# Design review: an antibody Fv against a carboxypeptidase regulatory-like domain

The starting design is an antibody Fv that sits across strands and loops of its target, a carboxypeptidase regulatory-like domain-containing protein from Hyphomicrobiales. All structures and binding outcomes here are computed, not measured.

Target: MSDERILHHGRVTDRHGAGVGNALVYVVQGTASTPEIAVKCDAAGHFRLALPPGHFRIEARSMAGAIGATEFEASRDDERIAIILDE

Starting design: VH: QVQLQQSGPRLVRPSQTLSLTCAISGDSVSNDNSYWSWIRQSPSRGLEWLGRTSYSSGWRNKYAVSVESRITVNPDTSRNQFTLQLNSVTPEDTALYYCARSYGRTPLTAYFDYWGQGTLVTVSS VL: QSALTQPASVSGSPGQSITISCTGTSSDDGMIELVHWYQQHPDKAPKVLLYEVSKRPSGVSSRFSGSKSGNTASLTISGLQAEDQADYHCQSIGFNYRLVFGGGTKLTVL

Modelled complex:
Amino acid sequence: MSDERILHHGRVTDRHGAGVGNALVYVVQGTASTPEIAVKCDAAGHFRLALPPGHFRIEARSMAGAIGATEFEASRDDERIAIILDE
Amino acid sequence: QVQLQQSGPRLVRPSQTLSLTCAISGDSVSNDNSYWSWIRQSPSRGLEWLGRTSYSSGWRNKYAVSVESRITVNPDTSRNQFTLQLNSVTPEDTALYYCARSYGRTPLTAYFDYWGQGTLVTVSS
Amino acid sequence: QSALTQPASVSGSPGQSITISCTGTSSDDGMIELVHWYQQHPDKAPKVLLYEVSKRPSGVSSRFSGSKSGNTASLTISGLQAEDQADYHCQSIGFNYRLVFGGGTKLTVL
Repeated sequence: MSDERILHHGRVTDRHGAGVGNALVYVVQGTASTPEIAVKCDAAGHFRLALPPGHFRIEARSMAGAIGATEFEASRDDERIAIILDE
Repeated sequence: QVQLQQSGPRLVRPSQTLSLTCAISGDSVSNDNSYWSWIRQSPSRGLEWLGRTSYSSGWRNKYAVSVESRITVNPDTSRNQFTLQLNSVTPEDTALYYCARSYGRTPLTAYFDYWGQGTLVTVSS
Repeated sequence: QSALTQPASVSGSPGQSITISCTGTSSDDGMIELVHWYQQHPDKAPKVLLYEVSKRPSGVSSRFSGSKSGNTASLTISGLQAEDQADYHCQSIGFNYRLVFGGGTKLTVL
């Protein structure tokens, strides 16, 4: 049976805590396979990402080109993904 | 230094399958930071990305919508190469075909840094 | 509509600056913030000039610069030289990880 994916909620913010709207979020690397697709945050920087259990490097990129990344341990719990852009 | 060497027939008849091979030196076809594409170029359409194979927790393929019903791109780890198969060709498939590597931690930001020498393929009866 | 649109040709004289545009019609099929630029001389494969709009690989002259505004990315070549006469291609990627090239721009140095 394939690993079950759990929908994880997340947010992209700048270094001041403000949400970054329309940021692009995608998996760069991980211990399990994920679909090749990127998601776009809403206007407040919120997004959802379905991940199997595993360890993933997740990046976000603003429309202005600012980049941030996080290492995220996906589990069966609905833990939030927090990504802070560098700028 | 990475080198890509292309081989395959240069004349193909309509309705047949176009097959090309790209041999890789200086990198591995299974390198998880490398993405292996076929791109063609013609005066009427310019550069046209056809598809890609890559390894990331397993083999992955992605194809352009315009050819996805006819194309297959296959890796071959034992020979360190990848191939193009384009089925049911027509004269509109006549083009200069390139294989190319893009490199990076994600396909989203990777750019093409190494290209094969190009193979001009003519499809005619 | 999903293509990246470039002018078919531009021209300039030595020493001038010129700009080549690349306009996206849908970010689903070609995200302007992820545009790469390639230079292609006759009978040669393309060579990357800029990636991610404005980043320059090692070995590429600072005469080549990039920017974006709205749905348009721009390549600017300052101090135009005869060797800059070539075809220029923009390329991007959509949310589905499918790549797209612009139609190409022929630069003539007068």

HC and LC mark the binder's heavy and light chains, and residues with neither label belong to the target. Numbering is sequential along each chain, not an antibody scheme.

CDR-H2 lies along the target from Gly30 to Glu36, and CDR-L3 continues from Glu36 to Lys40. CDR-H3 rests on Tyr26 and Val28, CDR-L1 touches Leu24 and Arg61, and CDR-L2 also meets Arg61. Each candidate is made from, and compared with, the template: the best design so far.

## HC arginine 105 to tyrosine

If this swap is tested, it should come out behind the template. HC Arg105 in CDR-H3 lies against Val28, whereas the tyrosine candidate cannot be placed reliably. A rigid ring may fit here less easily than a flexible chain.

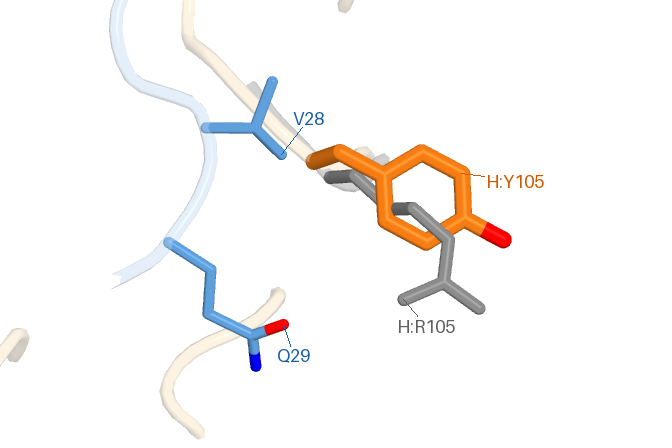
HC arginine 105 to tyrosine, overlaid on the template's pose near Val28 and Gln29, with the old side chain gray, the new one orange and target residues blue. The close-ups each come from a single predicted structure, whose polar contacts are dashed; the text counts only contacts that most of the models share.

## HC arginine 60 to tyrosine

For binding to the target, this swap is predicted to be harmful. HC Arg60 in CDR-H2 hydrogen-bonds to Ser33 and the Thr34 backbone while leaning on Glu36. The candidate's pose is uncertain, but one hydroxyl probably cannot replace arginine's several donors.

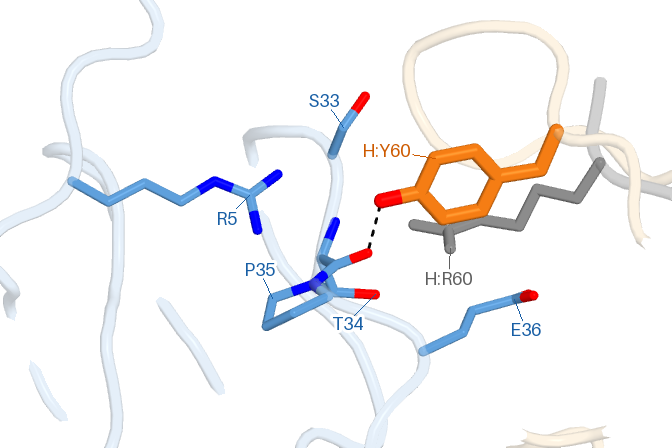
HC arginine 60 to tyrosine, beside Ser33, Thr34 and Glu36.

## HC serine 57 to phenylalanine, LC methionine 31 to isoleucine

Predicted affinity following these swaps turns out much higher. HC Ser57 hydrogen-bonds to the Gly30 backbone and touches Ser33. Phenylalanine gives up that bond and spreads over Thr31, Ala32 and Ser33, small loop residues that plausibly leave room for a flat ring.

In CDR-L1, LC Ile31 keeps methionine's contact with Leu24. Elsewhere, HC Arg105 comes near the similarly charged Arg57. The gain belongs to the pair, and both swaps enter the template.

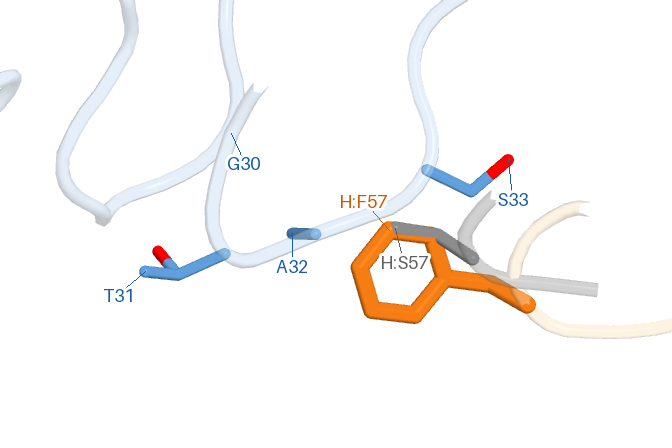
HC serine 57 to phenylalanine, with Gly30 through Ser33.

## HC threonine 106 to valine, LC tyrosine 97 to asparagine

This pair appears strongly detrimental to modelled binding. HC Thr106 only grazes Val27 and Val28, while LC Tyr97 in CDR-L3 covers Glu36, Ile37 and Ala38. No dependable pose emerges. Losing the ring could be costly, but the two effects cannot be separated.

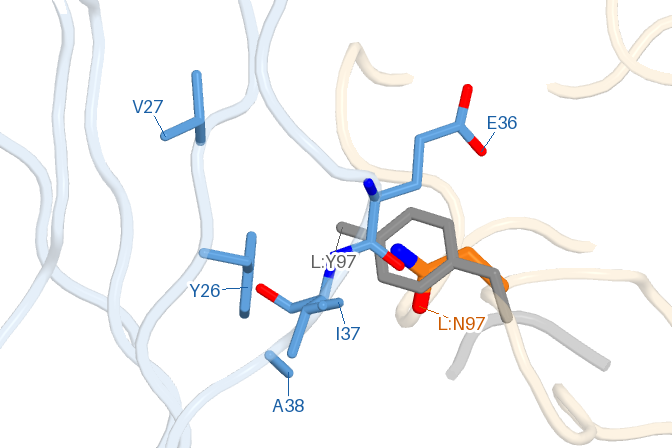
LC tyrosine 97 to asparagine, near Glu36, Ile37 and Ala38.

## HC phenylalanine 57 to serine, LC tyrosine 97 to glycine

If tested, this candidate should fall far behind the template. It removes two rings that together cover most of the loop from Thr31 to Ala38. Its placement is unresolved, plausibly because serine and glycine offer so little packing surface.

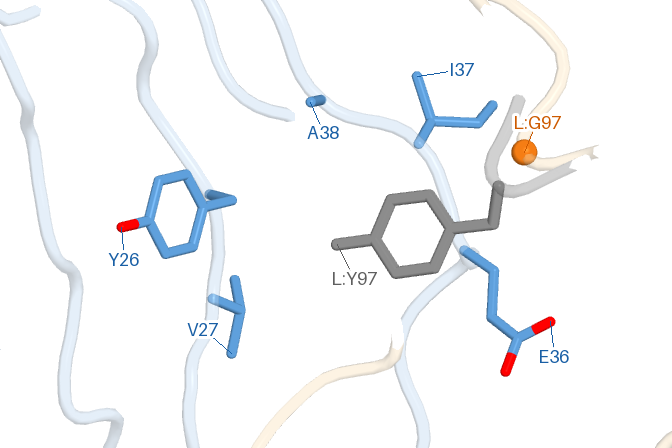
LC tyrosine 97 to glycine, overlaid on the template's pose by Glu36 through Ala38.

## HC arginine 105 to serine, LC glutamate 52 to arginine

For binding, these swaps are predicted to be very harmful. HC Arg105 touches Val28 and LC Glu52 in CDR-L2 forms a salt bridge with Arg61, but neither replacement holds a lasting contact. The pose shifts, separating LC Leu34 from Arg61 and LC Phe95 from Lys40. Repulsion between the new arginine and Arg61 may contribute.

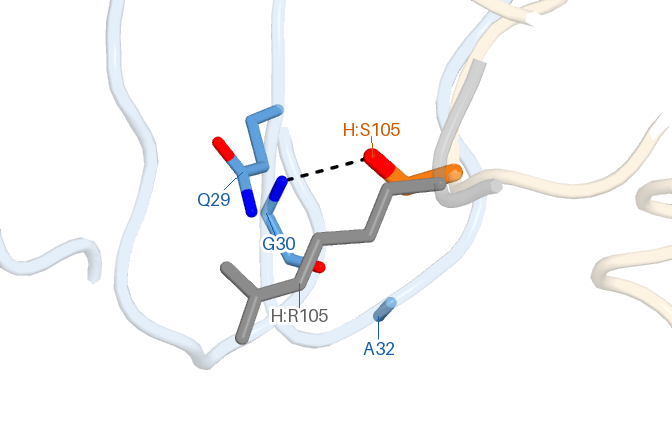
HC arginine 105 to serine near Gln29, Gly30 and Ala32, with the template overlaid on the new pose.

## HC arginine 52 to glutamine

Computed affinity following this swap turns out much lower. HC Arg52 in CDR-H2 makes a salt bridge with Glu36, and the candidate finds no trustworthy pose. Glutamine is shorter and neutral, which suggests that this charge pair anchors the interface.

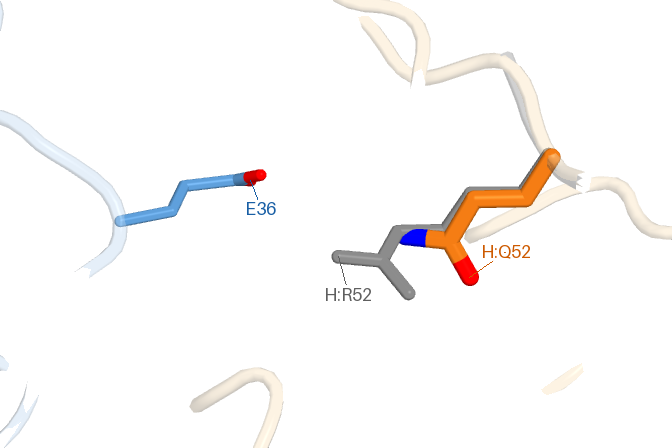
HC arginine 52 to glutamine, overlaid on the template's pose beside Glu36.

## HC leucine 108 to lysine, LC tyrosine 97 to phenylalanine

The combination appears highly detrimental to predicted binding. HC Leu108 rests on Tyr26, so lysine would bring charge into a hydrophobic contact. Phenylalanine keeps the ring of LC Tyr97 but lacks its hydroxyl. With two swaps and an uncertain pose, neither can take the blame alone.

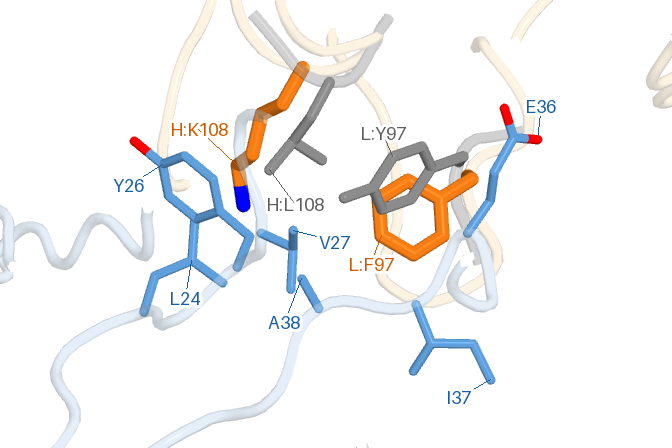
HC leucine 108 to lysine and LC tyrosine 97 to phenylalanine, overlaid on the template's pose near Tyr26 and Glu36 through Ala38.

## HC phenylalanine 57 to isoleucine

If this swap is tested, it should trail the template by a wide margin. The ring covers Thr31 through Ser33, and without it the binder cannot be positioned with confidence. Isoleucine is also hydrophobic, so the ring's size or flatness probably matters.

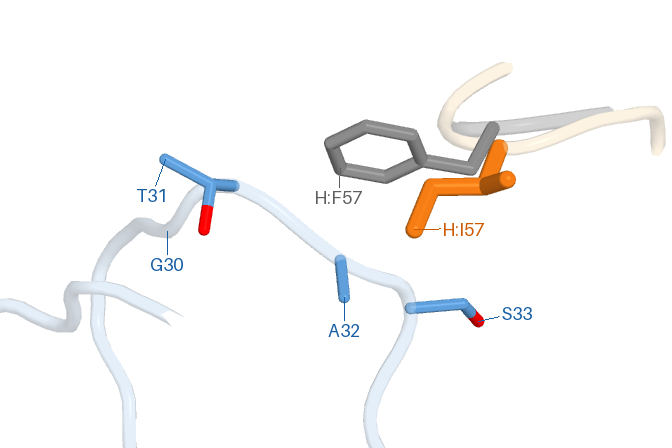
HC phenylalanine 57 to isoleucine, overlaid on the template's pose at Gly30 through Ser33.

## LC tyrosine 97 to glutamate

For binding to the target, this swap is expected to be very harmful. It replaces the ring lying on Glu36 through Ala38 with an acid. The resulting pose is unreliable, but lost packing and repulsion from Glu36 are both reasonable explanations.

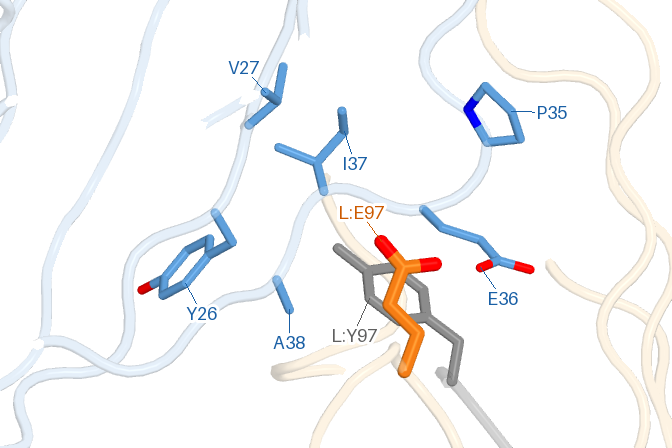
LC tyrosine 97 to glutamate, with Pro35 through Ala38.

## LC phenylalanine 95 to leucine

Predicted affinity after this CDR-L3 swap turns out higher. Leucine loses the contact with Leu24 but keeps those with Ala38 and Lys40, including the backbone-to-backbone hydrogen bond with Ala38. HC Arg105 gains a salt bridge with Glu59, and LC Ser27 a hydrogen bond to Lys40. The smaller side chain may let the Fv settle better, and it joins the template.

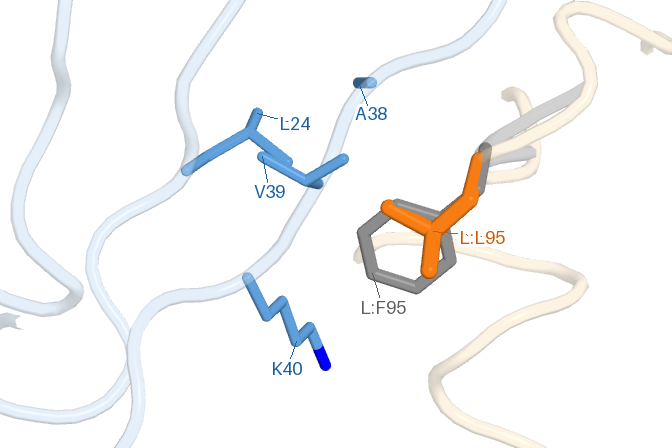
LC phenylalanine 95 to leucine, among Leu24, Ala38, Val39 and Lys40.

## HC arginine 105 to glutamate, LC leucine 34 to tyrosine

These swaps appear strongly detrimental to computed binding. HC Glu105 trades the Glu59 salt bridge for one with Arg57 and touches Val28. LC Tyr34 stays against Arg61, as leucine does, and adds a hydrogen bond to it. These contacts look favorable and do not explain the drop.

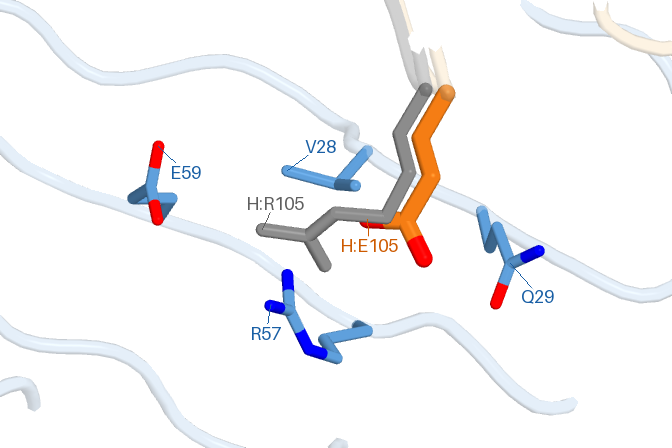
HC arginine 105 to glutamate, with Val28, Arg57 and Glu59.

## HC phenylalanine 57 to isoleucine, HC threonine 109 to alanine

If tested, this pair should come out behind the template. HC Phe57 now spans Gly30 through Ser33, while isoleucine reaches only Thr31 and Ala32. HC Thr109 brushes Tyr26 and Arg61, and alanine only the latter. Reduced loop coverage would fit both isoleucine candidates, although this one retains a pose and suffers less.

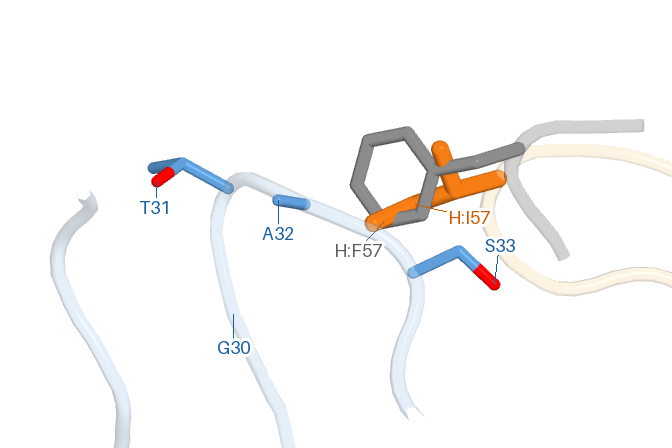
HC phenylalanine 57 to isoleucine, beside Gly30 through Ser33.

## HC serine 54 to tyrosine, LC glycine 94 to threonine

For binding, these swaps are predicted to be beneficial. HC Ser54 in CDR-H2 scarcely reaches Glu36, whereas the longer tyrosine lies against it and hydrogen-bonds to it. LC position 94 has no consistent target contact before or after.

Framework residue HC Lys62 gains a salt bridge with Glu36, HC Leu108 meets Ala38 and HC Thr109 settles on Tyr26, while LC Ser27 loses its bond to Lys40. Fuller enclosure of Glu36 may explain the gain, though LC Thr94 could help indirectly by shaping CDR-L3. Both swaps are carried forward.

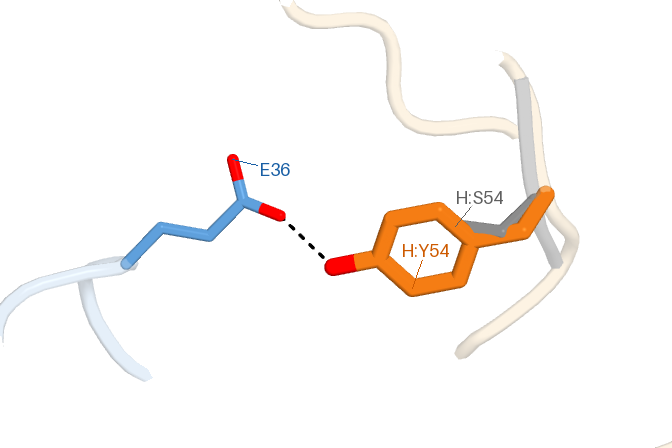
HC serine 54 to tyrosine, next to Glu36.

## LC tyrosine 97 to aspartate

Modelled affinity following this swap turns out much lower, and no reliable pose emerges. Like glutamate, aspartate removes the ring from Glu36 through Ala38 and would put negative charge near Glu36.

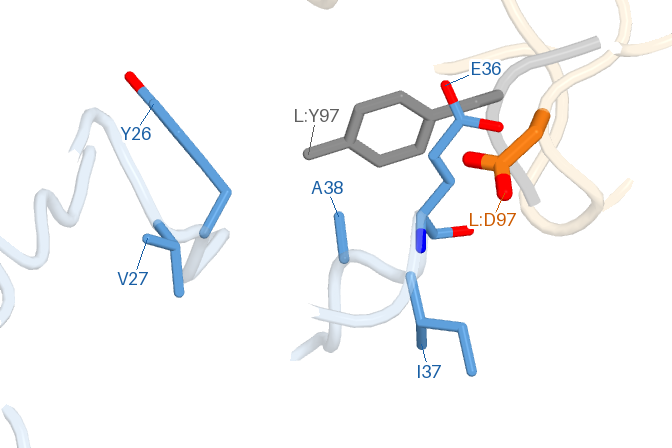
LC tyrosine 97 to aspartate, overlaid on the template's pose near Glu36 through Ala38.

## The final template

The best design combines HC Tyr54 and HC Phe57 with LC Ile31, LC Thr94 and LC Leu95. It is predicted to bind far better than the start, with a confidently modelled interface.

Final design: VH: QVQLQQSGPRLVRPSQTLSLTCAISGDSVSNDNSYWSWIRQSPSRGLEWLGRTYYSFGWRNKYAVSVESRITVNPDTSRNQFTLQLNSVTPEDTALYYCARSYGRTPLTAYFDYWGQGTLVTVSS VL: QSALTQPASVSGSPGQSITISCTGTSSDDGIIELVHWYQQHPDKAPKVLLYEVSKRPSGVSSRFSGSKSGNTASLTISGLQAEDQADYHCQSITLNYRLVFGGGTKLTVL

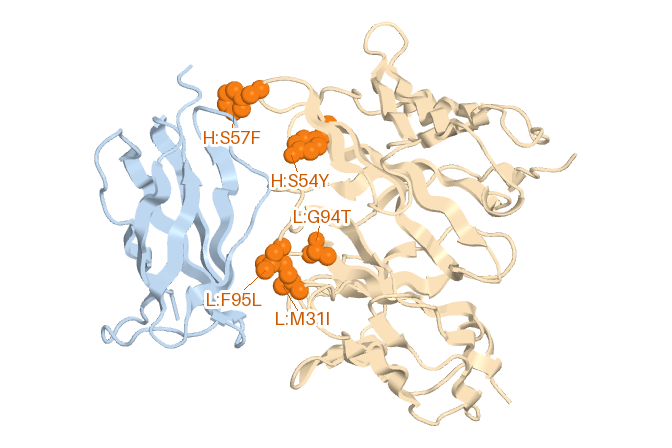
The whole final complex, with the target pale blue, the binder pale orange and side chains that differ from the start as orange spheres.

## What this target wants

The predictions favor positive charges and hydrogen-bond donors around Glu36, supplied by HC Arg52, HC Tyr54 and HC Lys62, with HC Arg60 holding Ser33 and Thr34. They also favor an aromatic ring at each end of that loop: HC Phe57 over Gly30 through Ser33, and LC Tyr97 over Glu36 through Ala38. At LC position 95, leucine is preferred to phenylalanine, with the backbone bond to Ala38 preserved.

On the strands, the favored design sets hydrophobic HC Leu108 against Tyr26, and LC Ile31 and LC Leu34 against Leu24. It pairs LC Glu52 with Arg61 and HC Arg105 with Glu59. Of these positions, only HC 105 is varied alone, so the others' roles are less certain.

The predictions argue against replacing the interface arginines, trading HC Phe57 for a smaller side chain, or putting an acid at LC position 97, where every candidate lacking tyrosine falls far behind.